Side-chain changes in a minibinder against an archaeal AsnC/Lrp ligand-binding domain

A site built mostly from β-strands poses a mixed chemical problem: its exposed backbone needs hydrogen-bond partners, while its nonpolar side chains must be covered without stranding nearby charges away from water. Here that site lay on an archaeal protein containing an AsnC/Lrp transcription regulator ligand-binding domain, and its partner was an 83-residue minibinder.

Target sequence: MVIGVTMINVVPGEERSVYNELMKIGGVREVFHVFGEYDFIAIIDVGGLTDINRAVDTVREIEGVTATKTIIGAEL

Starting binder: GEEDDENEVLRIRVRVDGEIEEFSLRGNTVTLTYYDEGRVEVMVFEDSNVRRLRRYFRRLARLFPAELHDAEADGDNVIIHPR

Predicted complex (target, then binder):
């Protein structure tokens, strides 16, 4: 079990499009719109490190994503 | 329960590449503190989302109960290793 918390910035005006793409990613459980230094926080809950790396890479590849920071914790 | 814990600060403190970062949640506010830089990034959630967010943060904080954890940087990822 691996949980990731991904903070995401987007190009102004691209928020709706990025939100819709985030919700399509396998393993993304929730996407929160936030106010402050980032636009979204995504919760990623997957079975292993290969799956979370794939999910995070997919987030970074979304058109309109300008920056990410992810905190990854694995359960023993 | 959760209402009584609204002022509880959930925090995870890590050393990554020799620098100290803290990820914390208090109320509806998530804070990233970069101690060596003296920089703070703040994110505020809508009140309706706070209970779900706290549940996820509590899960993460329970995995890492020590005062300081070693973490690995991999690009934009901070990977926290269990002890």

All structures were computed rather than measured, and every verdict on binding was a prediction drawn from the modelled interface. Each variant was made from, and compared with, the best design so far, called the template. Residues belong to the binder unless assigned to the target.

The first variant carried Val42→Ala in strand 4, where the backbone hydrogen-bonded to that of target Glu37. It came out level in the prediction and was not kept. Alanine made the same bond, which probably depended little on the side chain.

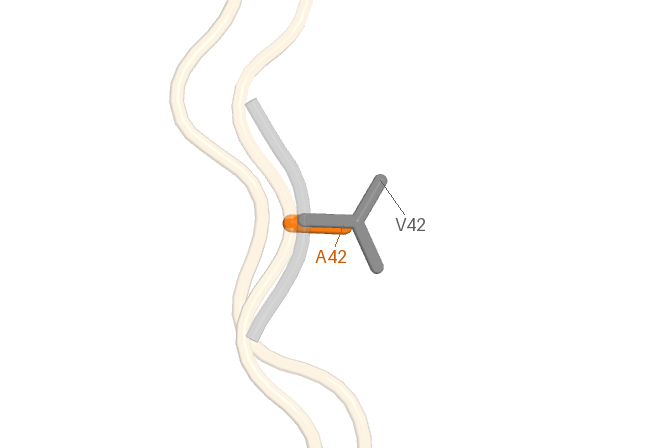
Val42→Ala, with the old side chain gray and the new one orange; target residues, blue in the close-ups, are here too distant to be drawn. In every panel, a dashed line is a polar contact in that particular model; a bond that most other predictions lack is treated as absent in the text.

Phe23→Leu in strand 2 was paired with Val44→Arg in strand 4. The phenylalanine had rested against target Ile71, and the valine had shared a backbone hydrogen bond with target Phe35. This variant came out ahead in the prediction and became the template. Both contacts persisted, and Leu53 now reached target Phe32. Leucine may have fitted more easily, or arginine may have suited an exposed position, but neither change was tested alone.

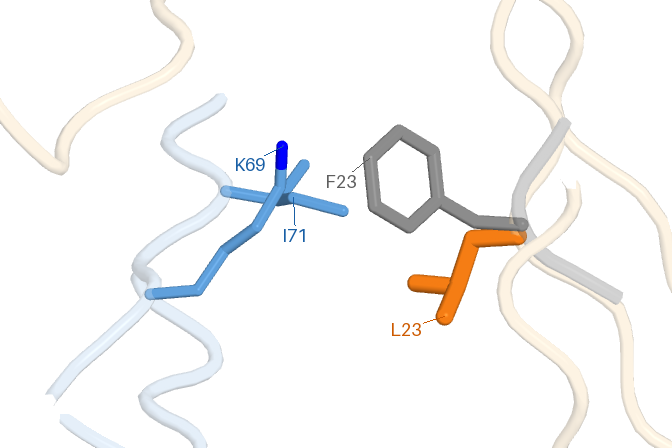
Phe23→Leu beside target Lys69 and Ile71.

In helix 1, Tyr56→Trp replaced a ring that hydrogen-bonded to target Glu30 and lay against target Ile43. The prediction was a near tie, so tyrosine stayed. Tryptophan kept these interactions and extended to target Arg29 and Asp45, while Glu41 lost its packing against target Tyr38. Covering more of this charged surface apparently brought no net benefit.

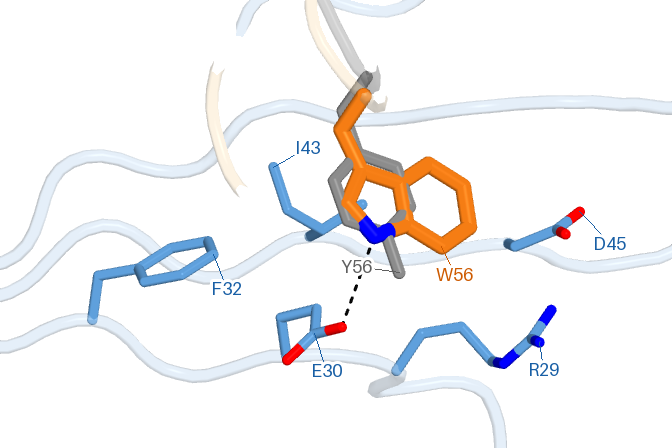
Tyr56→Trp among target Arg29, Glu30, Phe32, Ile43 and Asp45.

Val42→Lys and Met43→Trp altered neighbours in strand 4. Val42 had paired with the backbone of target Glu37, and Met43 had nestled among target Met7, Val34, Tyr38 and Ile41. The pair came out behind in the prediction and was dropped. The backbone bond survived and tryptophan added target Gly36 to the methionine's contacts, but Leu32 lost touch with target Met7. A rigid indole may have crowded this nonpolar patch, although lysine could also have contributed.

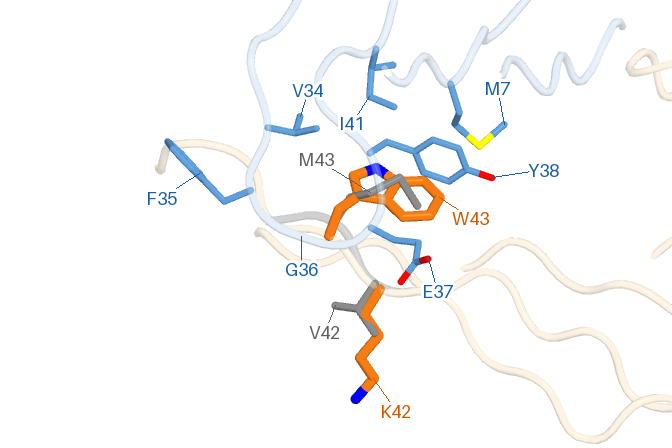
Met43→Trp and Val42→Lys with target Met7, Val34, Gly36, Glu37, Tyr38 and Ile41.

Met43→Tyr, at the same patch, was combined with Arg59→Val in helix 1. The arginine had touched target Ile3 and formed salt bridges with target Asp45 and Glu75, despite lying near target Arg29. In the prediction this variant fell far behind, and the template stood. Valine lost the salt bridges and only grazed target Met1 and Ile3. Tyrosine reached target Gly36 and Glu37 but missed target Met7, and the hydrogen bonds from Val42 to target Glu37 and from Glu41 to target Tyr38 disappeared. Lost charge pairing and a disturbed strand were both plausible causes.

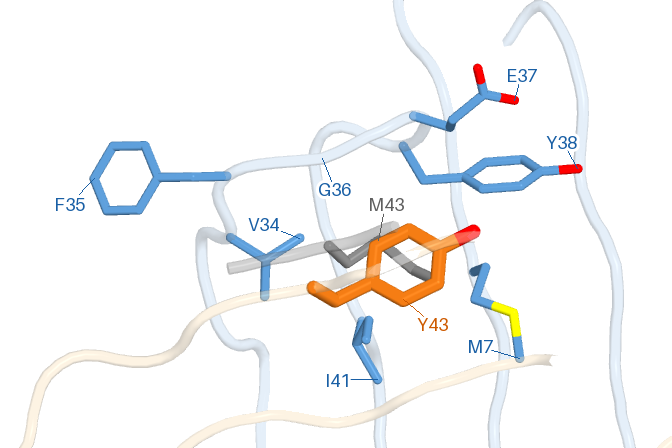
Met43→Tyr with target Met7, Val34, Gly36, Glu37, Tyr38 and Ile41.

Phe45→Val shortened a strand 4 side chain that had contacted target Phe32, Val34 and Ile41. It came out ahead in the prediction and was carried forward. Valine merely brushed target Val34, yet Leu23 now met target Val5, Glu46 met target Phe35 and Leu60 met target Ile3, while Leu32 and Ile80 lost some packing. Removing the ring may have let the surrounding surfaces settle together.

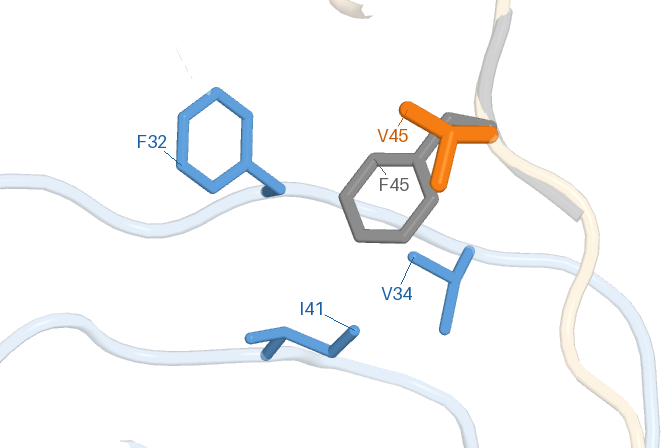
Phe45→Val near target Phe32, Val34 and Ile41.

Asn49→Trp changed a helix 1 residue lying against target Phe32. Variant and template finished level in the prediction, and asparagine was retained. Tryptophan touched the same ring and found no further partner, suggesting that its extra surface went largely unused.

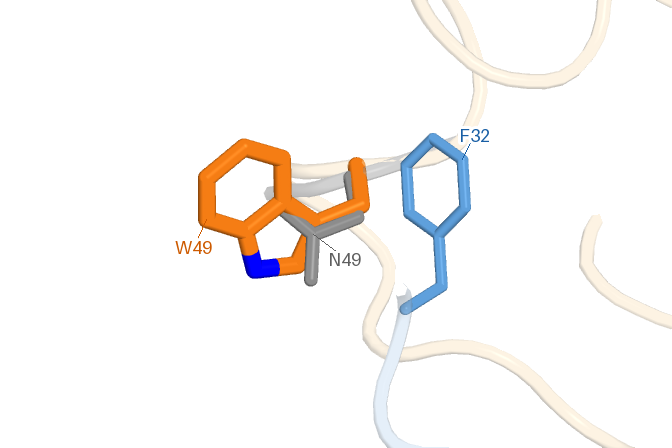
Asn49→Trp beside target Phe32.

One helical turn along, Arg52→Lys replaced a residue that formed a salt bridge with target Glu30 and leaned on target Phe32. Neither version led in the prediction, so arginine remained. Lysine preserved both interactions, as might be expected of another long, positively charged side chain.

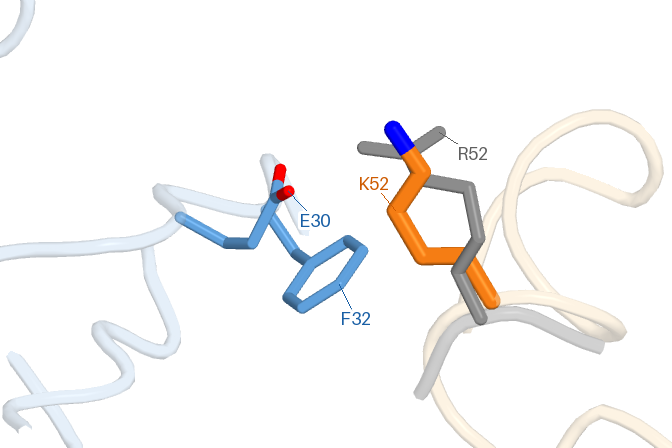
Arg52→Lys with target Glu30 and Phe32.

Leu53→Met altered the adjacent helix position, which packed against target Phe32 and Ile41. The predicted outcome was level, leaving the template unchanged. Methionine reached the same residues and apparently supplied equivalent nonpolar cover.

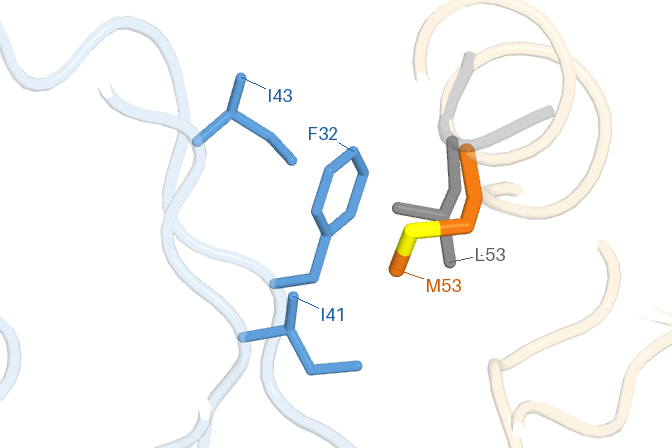
Leu53→Met facing target Phe32, Ile41 and Ile43.

Leu53→Glu placed a carboxylate at that same contact with target Phe32 and Ile41. This variant came out far behind in the prediction and was discarded. Glutamate still touched target Phe32, but lost target Ile41 and sat close to target Glu30. Repulsion between the acids, together with the cost of partly burying a charge, was the likely explanation.

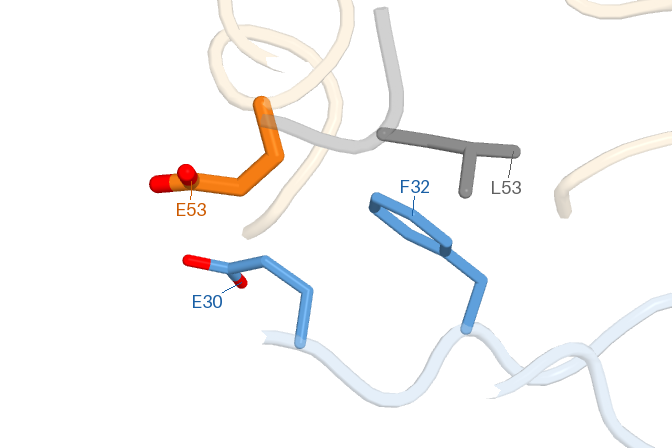
Leu53→Glu near target Glu30 and Phe32, with the old binder laid onto the new pose.

In strand 6, Ile80→Val trimmed a residue whose backbone paired with target Ile72 and Ala74. It drew level in the prediction and was not adopted. Only the bond to target Ile72 remained, which suggested that the end of this strand pairing could loosen at little cost.

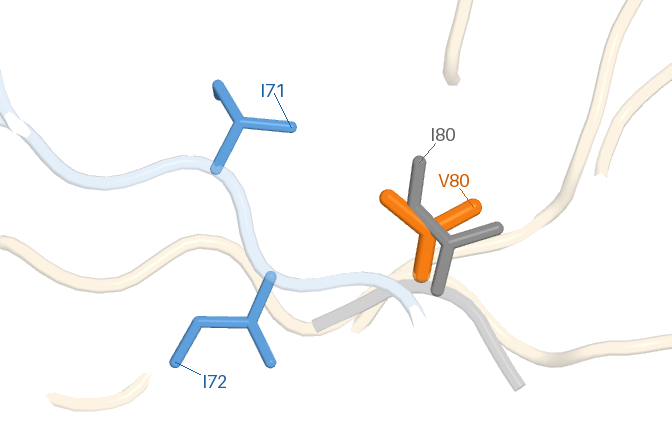
Ile80→Val alongside target Ile71 and Ile72.

Tyr56→Phe removed the hydroxyl from a ring then touching target Ile3, Arg29, Glu30, Phe32 and Ile43. The prediction placed it neither ahead nor behind, and tyrosine stayed. Phenylalanine retained target Glu30 and Ile43, the partners common to all three aromatic residues tried, so the ring probably mattered more than its hydrogen bonding.

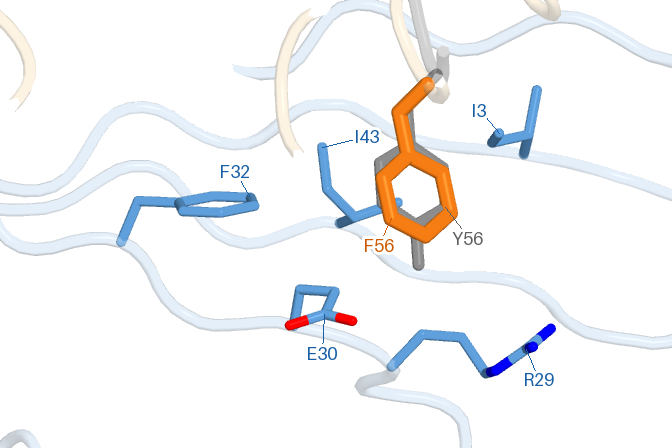
Tyr56→Phe among target Ile3, Arg29, Glu30, Phe32 and Ile43.

Arg44→Lys returned to the strand 4 position paired with target Phe35. With the two level in the prediction, arginine was kept. Lysine maintained the backbone bond, as valine had, so this contact seemed indifferent to the side chain.

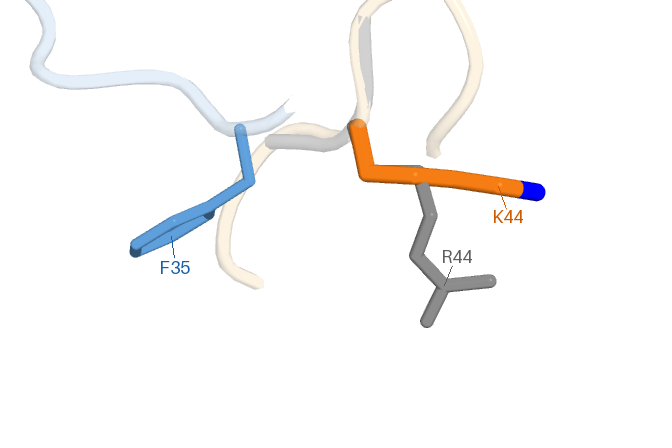
Arg44→Lys beside target Phe35.

In strand 3, Leu32→Ile moved the branch point of a side chain resting on target Lys69. It too came out level in the prediction and was set aside. Isoleucine also touched target Met7, but the similar size and chemistry of the isomers presumably left little to choose between them.

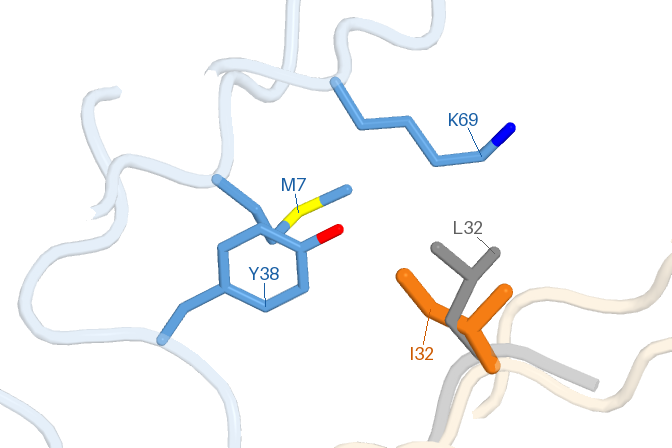
Leu32→Ile with target Met7, Tyr38 and Lys69.

Leu63→Ala, at the end of helix 1, replaced a residue that lay against target Glu75. The prediction put this variant ahead, making it the template. Alanine had no consistent contact with the target, and none was gained elsewhere, so the contacts did not explain the result. Possibly a bulky nonpolar group had been a poor neighbour for a carboxylate.

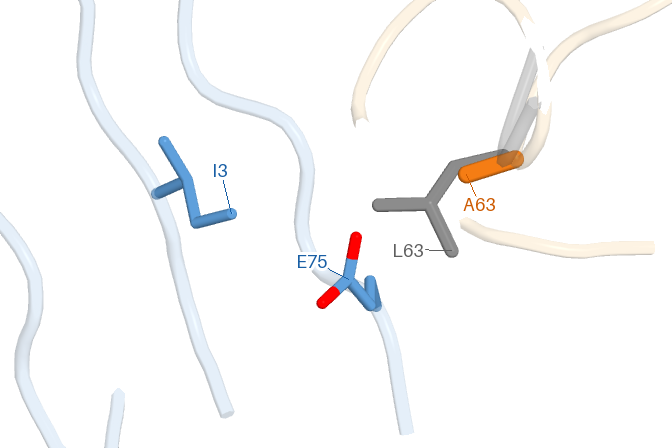
Leu63→Ala near target Ile3 and Glu75.

Leu53→Ile presented another shape to target Phe32 and Ile41, which the leucine had covered. The result was level in the prediction, and leucine stayed. Isoleucine held both contacts, although Tyr56 lost its hydrogen bond to target Glu30 and Asp76 its salt bridge to target Arg60. Nonpolar character appeared more important here than exact shape.

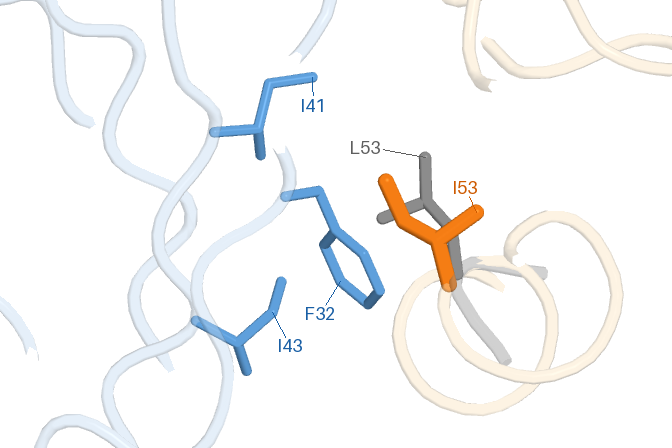
Leu53→Ile facing target Phe32, Ile41 and Ile43.

Val42→Ile enlarged the strand 4 residue bonded to target Glu37. It ran even with the template in the prediction and was not retained. The backbone bond persisted, again suggesting little interface role for this side chain.

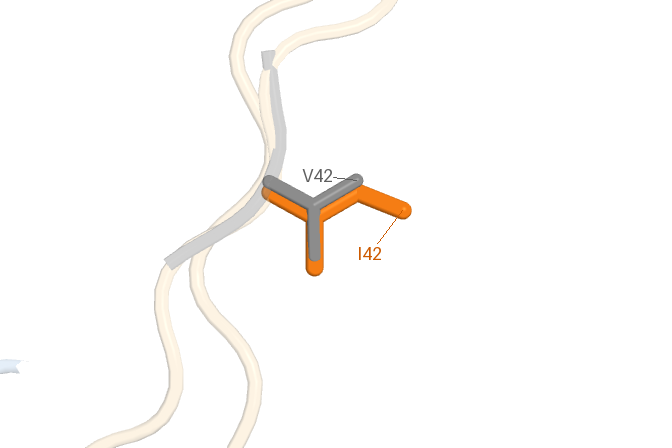
Val42→Ile, with no target residue near enough to be drawn.

Glu21→Gln in strand 2 and Leu32→Trp in strand 3 both involved target Lys69, which the glutamate had held in a salt bridge and the leucine had flanked. Together they came out behind in the prediction and were not kept. Glutamine made a neutral hydrogen bond to that lysine, as did Tyr34. Tryptophan spread across target Met7, Lys69 and Ile71, while Leu23 lost target Val5 and Ile71. The missing charge pair, displacement of Leu23, or both could have been responsible.

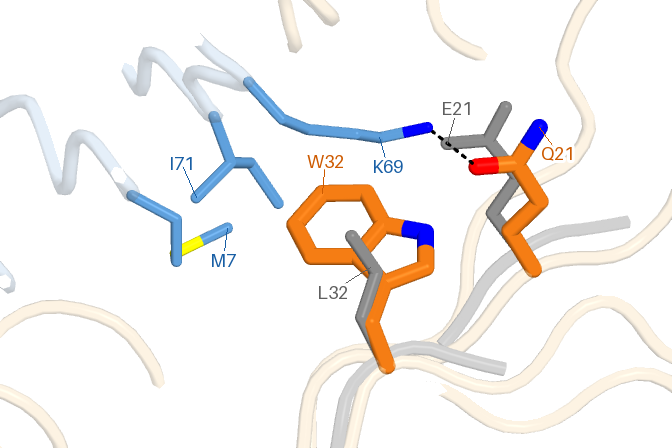
Leu32→Trp and Glu21→Gln with target Met7, Lys69 and Ile71.

The best design overall carried Phe23→Leu, Val44→Arg, Phe45→Val and Leu63→Ala. It came out far ahead of the starting binder in the prediction, with a confidently modelled interface.

Final binder: GEEDDENEVLRIRVRVDGEIEELSLRGNTVTLTYYDEGRVEVMRVEDSNVRRLRRYFRRLARAFPAELHDAEADGDNVIIHPR

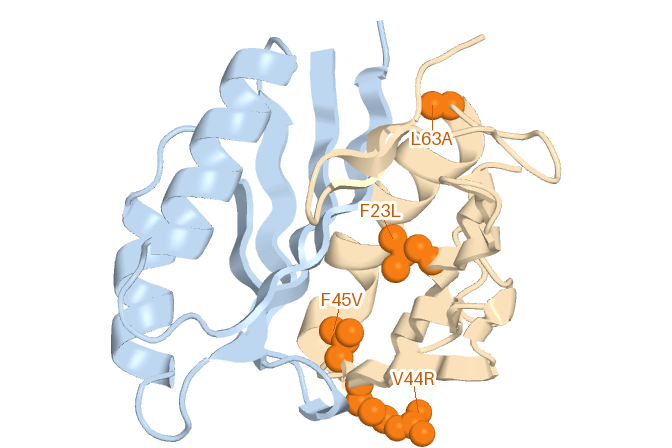
The final complex, with the target pale blue, the binder pale orange and side chains that differ from the start as orange spheres.

The predictions favored a binder that paired strand 4 with the backbone of target Phe35 and Glu37, and strand 6 with that of target Thr70, Ile72 and Ala74. Side-chain identity at positions 42, 44 and 80 mattered little in the single changes tried. Across the nonpolar face, the favored design used moderately sized hydrophobic residues: Leu23 against target Val5, Met7 and Ile71, Met43 against target Met7, Val34, Tyr38 and Ile41, and Leu53 against target Phe32 and Ile41, where methionine or isoleucine also served. Position 56 accepted each aromatic ring tried over target Glu30 and Ile43, whereas smaller residues were preferred at 45 and 63.

Complementary charges completed the modelled interface, with Glu21 facing target Lys69, arginine or lysine at 52 facing target Glu30, Arg59 facing target Asp45 and Asp76 facing target Arg60. The predictions argued most clearly against an acid at position 53. They also disfavored variants with large aromatics at 32 or 43, or without the charges at 21 or 59, although those changes were only tested in pairs.